# Mutating a minibinder against a CBM-cenC domain-containing protein

The target is a CBM-cenC domain-containing protein from Streptosporangiaceae, possibly a single domain of it.

Target sequence: MTNDVAGWGGGGTPVRTDVSGLGFARQWAARYDTGSFVLSPQGAVTPGLTYTVSVYLRPESFPISGTVWIEFLDSGGGSLTFVNGAFSAPDGVVTRISMTGTAPTGAVTCWLVVTGENYAVNATSYTMCLIEQSASAGTYFDGSSPGAVWDGTPGNSTSTLPDAAAAPPPQSPYRRRRHLLIR

Starting binder: GRVKYEAEMELNEEDEEKFKGKSEEEVIDELTRIIYEVVKKHKVKNVEVDIYVNGNLIKVDIVGSEENAYILVKNFLEILGVKGKITIRMEKL

Everything said here about structures and binding comes from computational prediction, and none of it has been measured.

## 1. Y52W

Y52W, in the binder's second strand, ranks worse than the starting design, which remains the baseline. Tryptophan lies against the same target residues as the tyrosine, Y174, R175 and R176, but nearby binder D50 stops packing against target R176. The larger ring may disturb the fit of this stretch without finding a new partner.

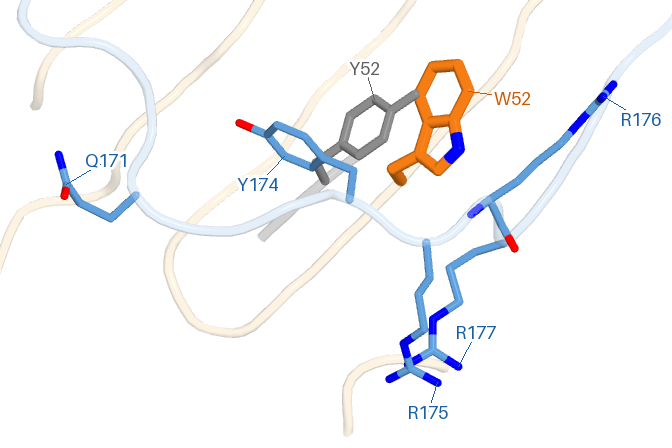
Y52W beside target Q171 and Y174 to R177, with the old side chain in gray, the new one in orange and target residues in blue. Each close-up shows one of several predicted models, with close polar atoms joined by dashes; a bond that most other predictions lack is treated as absent in the text.

## 2. K41E

With K41E, in helix 2, predicted affinity is lower, and the mutation is dropped. The lysine forms a salt bridge with target D74, whereas the glutamate has no lasting contact. Binder I88 also loses its backbone pairing with target S36. Repulsion between the new carboxylate and D74 is a plausible cause.

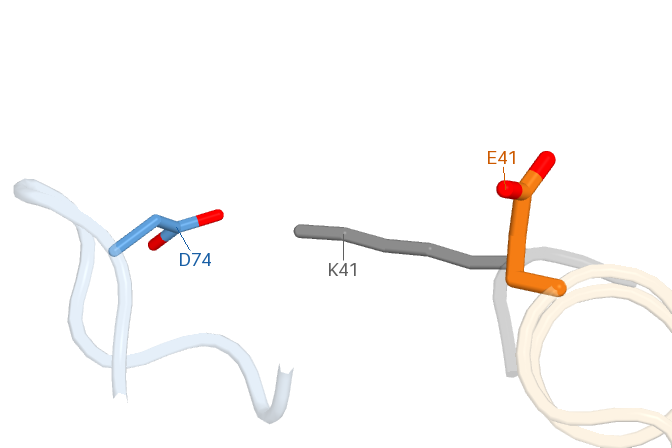
K41E next to target D74.

## 3. K41Y

K41Y comes out far behind in the prediction, so the lysine stays. Tyrosine cannot replace the salt bridge to target D74, and the variant cannot be placed reliably on the target, leaving no new contacts to read. A bulky ring may suit this site poorly, but the size of the drop is unexplained.

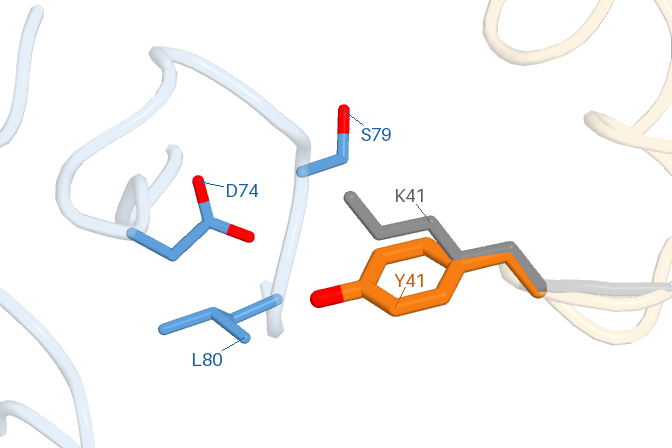
K41Y laid onto the baseline's pose, with target D74, S79 and L80.

## 4. E6S and I88A

The variant carrying E6S and I88A ranks better and becomes the baseline. Binder position 6, in strand 1, has no stable contact before or after. In strand 4, A88 keeps the isoleucine's packing against target G11 and F37 and its backbone pairing with S36, and adds a backbone hydrogen bond with G11.

Binder Y5 now reaches target F37 and the backbone of S36, and the backbone of binder M90 also bonds to S36. My reading is that a smaller side chain lets this edge of the sheet settle against the target, although the variant does not separate the two mutations.

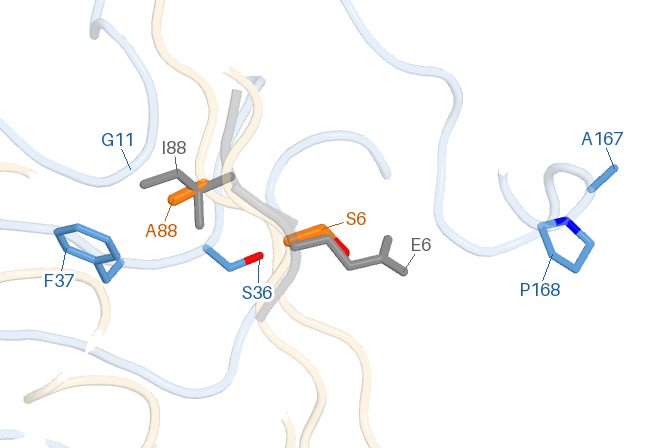
I88A and E6S, with target G11, S36, F37, A167 and P168.

## 5. Y52M and E66K

Computed binding goes down sharply with Y52M and E66K, and neither is kept. In the baseline, binder Y52 rests against target R175 and R177, while E66, in helix 3, hydrogen bonds to target T67, T115 and the backbone of G116. The variant has no trustworthy binding mode to compare. Losing the flat ring could matter, as could replacing a hydrogen bond acceptor with a positively charged donor.

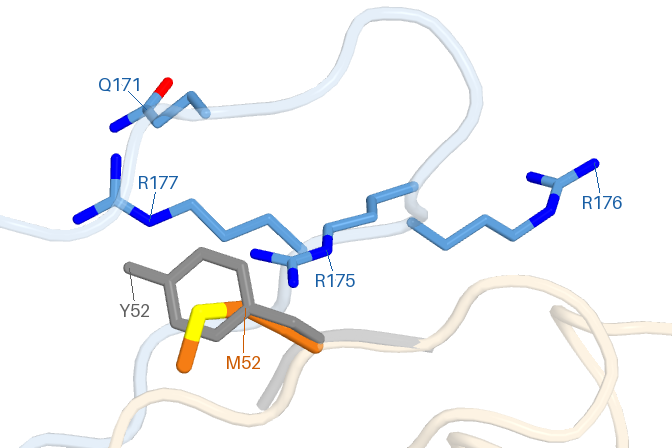
Y52M superimposed on the baseline's pose, with target Q171, R175, R176 and R177.

## 6. E78R

E78R, in helix 3, is predicted to be helpful and joins the baseline. The glutamate hydrogen bonds to the backbone of target M1. The arginine instead bonds to the backbone of target G76 and G77 and lies along G77 and G78. Glycine loops leave their carbonyls accessible, which probably suits a long hydrogen bond donor. Elsewhere, binder E25 gains a salt bridge with target R178, and binder Y70 gains packing against target E71.

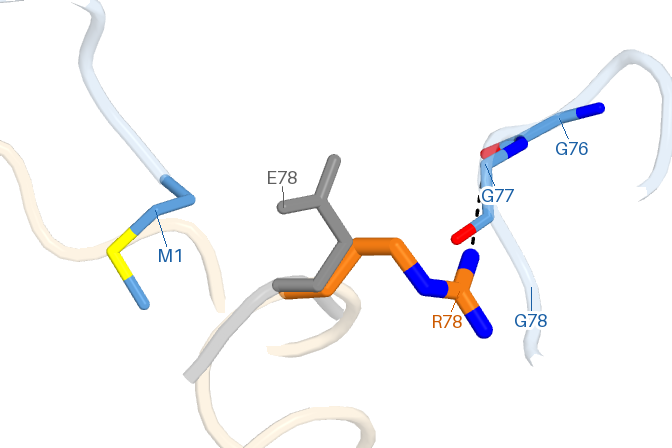
E78R with target M1, G76, G77 and G78.

## 7. E48A and D50E

Together, the strand 2 mutations E48A and D50E leave the ranking about the same, so the baseline stands. Binder E48 packs against target H179 and L181, which alanine only grazes. At binder position 50, glutamate keeps the aspartate's contacts with target H179 but moves the salt bridge from R176 to R177. These side chains seem to have some latitude, perhaps because the strand also holds the target's C-terminal segment through its backbone.

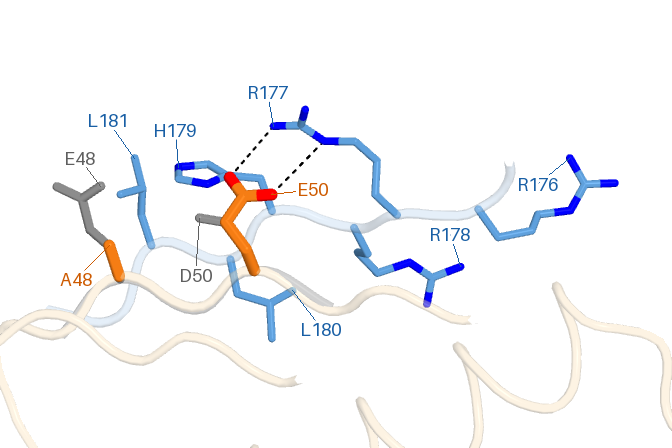
D50E and E48A alongside target R176 to L181.

## 8. Y52V and A88L

Y52V with A88L comes out behind in the prediction and is set aside. The valine contacts target R175 and R177, where the tyrosine covers Y174 to R176. The leucine packs against target G11 and F37 but gives up the alanine's backbone pairing with G11 and S36.

Among other shifts, binder Y5 loses its hydrogen bond to target S36 and binder E25 its salt bridge to R178, while binder D50 gains one to R177. Either mutation could be responsible on this evidence.

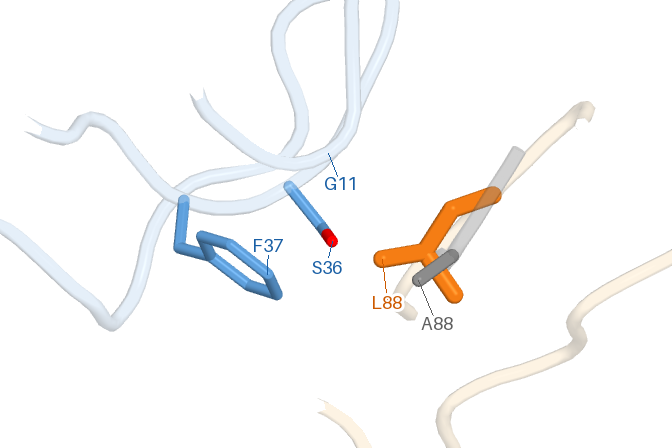
A88L in the double mutant, with target G11, S36 and F37.

## 9. A88L

On its own, A88L also ranks worse, and the alanine is retained. Leucine again touches target G11 and F37 without the backbone pairing, and binder Y5 and M90 both lose hydrogen bonds to target S36. New contacts from binder K92 to target S65 and G116 apparently do not compensate. The extra bulk probably holds strand 4 away from the target. Leucine could therefore account for the previous result, leaving the effect of Y52V uncertain.

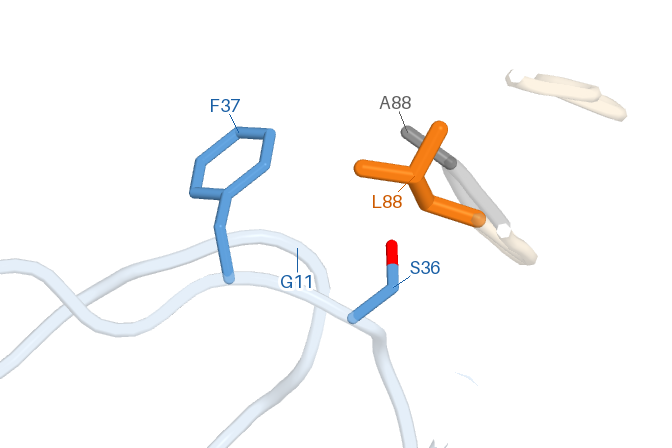
A88L alone, with target G11, S36 and F37.

## 10. E8A and K59F

The pair E8A and K59F is predicted to be harmless, but brings no gain and is not carried forward. In strand 1, alanine removes only a glancing contact with target Q171. In strand 3, phenylalanine keeps the lysine's packing against target Y174 and adds P168, while binder I71 loses contact with target W69. An aromatic ring beside tyrosine and proline is reasonable chemistry, yet it shows no net benefit in this combination.

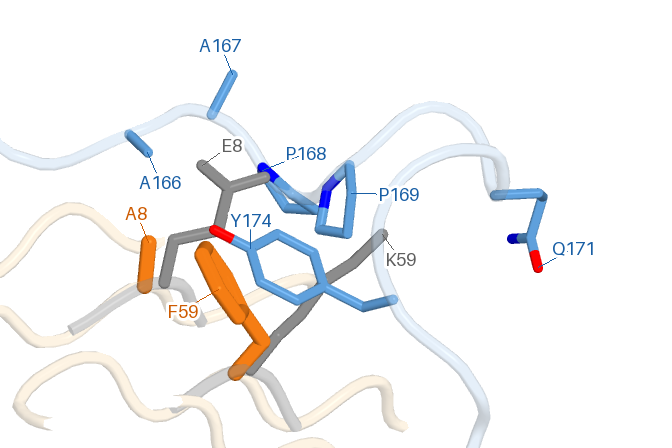
K59F and E8A, with target A166 to P169, Q171 and Y174.

## 11. E24D and A88I

Predicted affinity is lower with E24D and A88I, so both are discarded. In helix 2, the shorter aspartate trades a salt bridge with target R177 for packing against R176. Isoleucine, unlike leucine, preserves the backbone pairing with target G11 and S36. Even so, binder Y5 loses its hydrogen bond to S36, and binder K74 and I51 lose packing against target F37 and R178, respectively. Bulk at position 88 may act through surrounding residues, though E24D could share the blame.

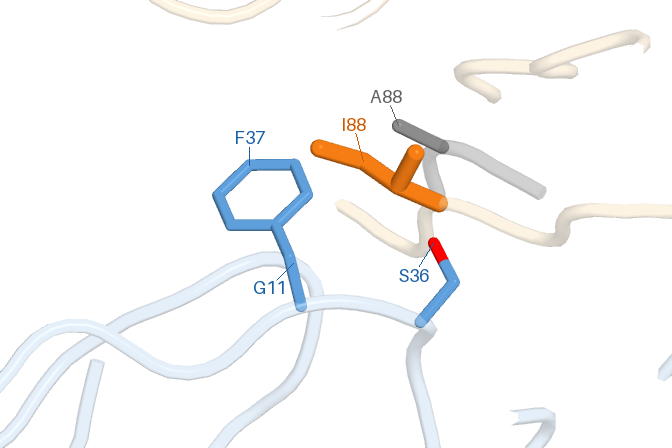
A88I with target G11, S36 and F37.

## 12. K41Q

K41Q leaves computed binding essentially unchanged, and the baseline keeps its lysine. Glutamine loses the salt bridge to target D74 and finds no steady replacement, so that bridge looks dispensable, at least in this baseline. The earlier losses with glutamate and tyrosine more likely reflect what they introduce, negative charge and a large ring.

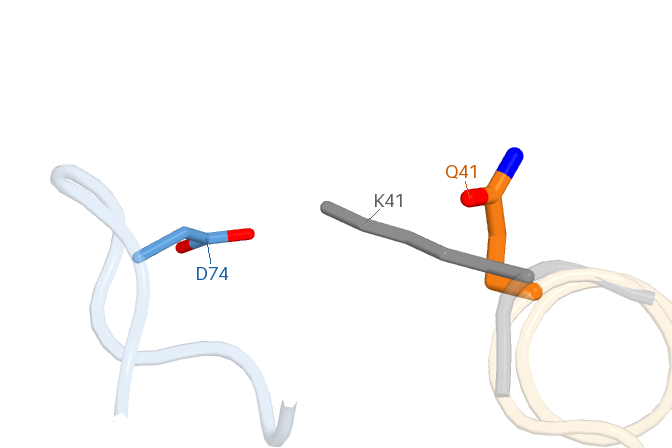
K41Q next to target D74.

## 13. E10L and Y70Q

E10L with Y70Q ranks far worse and is rejected. The prediction finds no convincing placement for this variant. In the baseline, binder E10, in strand 1, only brushes target P168 and P169. Binder Y70, in helix 3, sits among target F37, L39, W69, V113 and T115 and hydrogen bonds to E71.

Tyrosine suits this largely hydrophobic patch, offering a ring for packing and a hydroxyl for the acid. Glutamine cannot supply that ring, making Y70Q the likelier cause, although it is not tested alone.

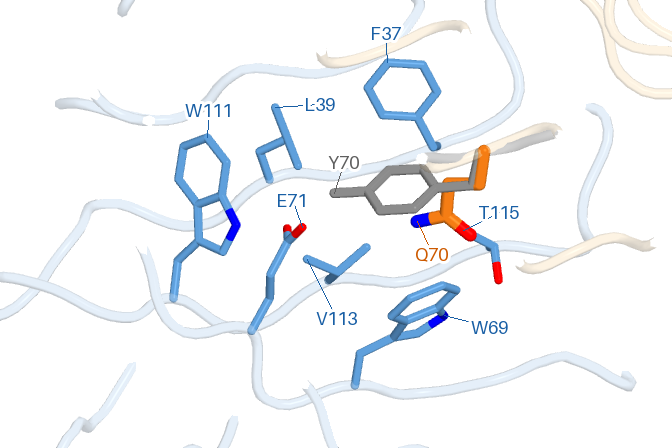
Y70Q overlaid on the baseline's pose, among target F37, L39, W69, E71, W111, V113 and T115.

## 14. R78A and A88I

The combination of R78A and A88I is predicted to be harmful, and the baseline is unchanged. Alanine at binder position 78 loses the arginine's contacts with target G76 to G78. Isoleucine keeps the backbone pairing at position 88, but binder Y5, I51 and K74 lose the same contacts as in variant 11. That repetition points to A88I for those rearrangements, while both mutations may contribute to the lower ranking.

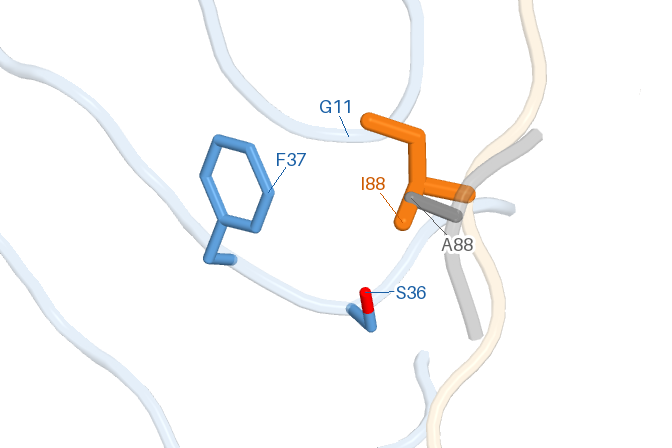
A88I beside target G11, S36 and F37.

## 15. T32D and T87D

Computed binding goes up with T32D and T87D, and both enter the baseline. In helix 2, D32 keeps the threonine's packing against target R178 and L180 and turns a hydrogen bond with R178 into a salt bridge. In strand 4, T87 only skims target G11, T34 and G35, whereas D87 hydrogen bonds to the backbone of G35.

These gains seem to outweigh contacts lost between binder E66 and target G116, binder I71 and target W69, and binder A88 and target F37. Either aspartate, or both, could supply the benefit.

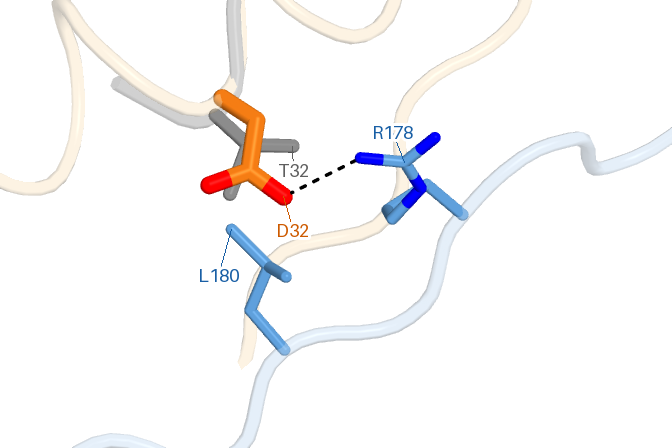
T32D with target R178 and L180.

## 16. D32E and E48K

D32E with E48K comes out about level in the prediction and is not adopted. Binder E32 reproduces the aspartate's salt bridge to target R178 and its packing against R178 and L180. Binder K48 lies against target H179 and L181 just as the glutamate does. This suggests that either acid serves at position 32 and that charge matters little at 48.

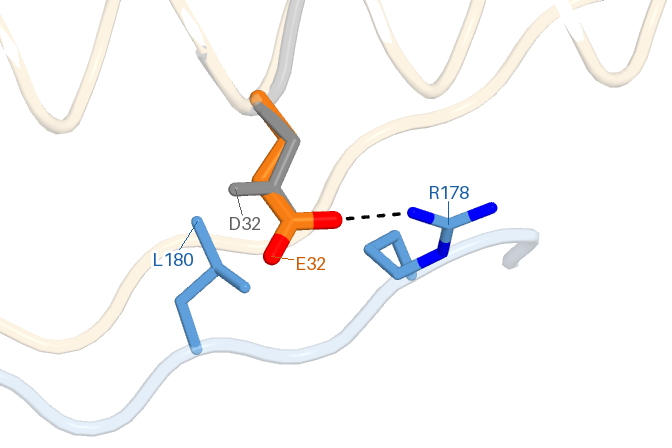
D32E with target R178 and L180.

## 17. E66I and R89N

Predicted affinity is far lower with E66I and R89N, and neither is retained. Isoleucine still packs against target T115 but cannot make the glutamate's hydrogen bonds to T67 and T115. In strand 4, asparagine replaces the arginine's faint contacts with packing against target G35 and a hydrogen bond to its backbone. I suspect the lost bonds to the threonines, since the variant containing E66K also falls far behind, but both cases involve a second mutation.

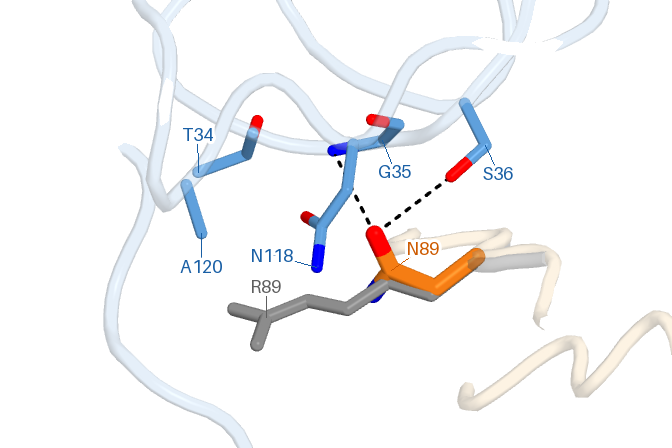
R89N with target T34, G35, S36, N118 and A120.

## The final design and what the target favors

The best design is variant 15, which carries E6S, T32D, E78R, T87D and I88A. It ranks far better than the start, and its interface is predicted with confidence.

Final binder: GRVKYSAEMELNEEDEEKFKGKSEEEVIDELDRIIYEVVKKHKVKNVEVDIYVNGNLIKVDIVGSEENAYILVKNFLRILGVKGKIDARMEKL

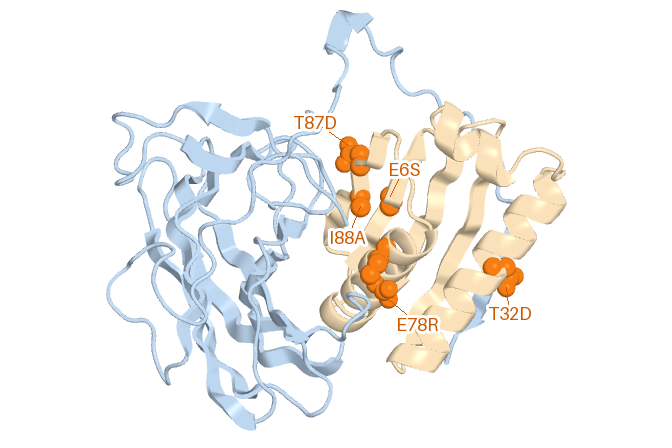
The final complex, with the target in pale blue, the binder in pale orange and side chains that differ from the start as orange spheres.

The predictions favor a binder whose helix 3 covers the target's aromatic strand surface. They point to tyrosine at binder position 70 for the patch around target F37 and W69, and to glutamate at 66 for target T67 and T115, both inferred from double mutants. Arginine at binder position 78, facing the target's glycine loop, is supported by a single mutation. Binder K74 also forms a salt bridge with target E71, though it is never varied.

Along the target's C-terminal segment, the modelled interface relies on backbone pairing with binder strand 2, while binder I35, Y36 and V39, also untested, cover target L180 and I182. Acids at binder positions 25, 29 and 32 meet target R178, with aspartate or glutamate apparently acceptable at 32. In strand 4, the predictions favor a small residue at 88, which goes with backbone pairing to target G11 and S36 and a hydrogen bond from binder Y5. Aspartate at 87 may help by engaging target G35.

Binder positions 48, 50 and 59 appear to tolerate the substitutions tried, and 41 accepts glutamine. The predictions argue against glutamate or tyrosine at 41, tryptophan at 52, and leucine or probably isoleucine at 88, and they suggest leaving E66 and Y70 in place.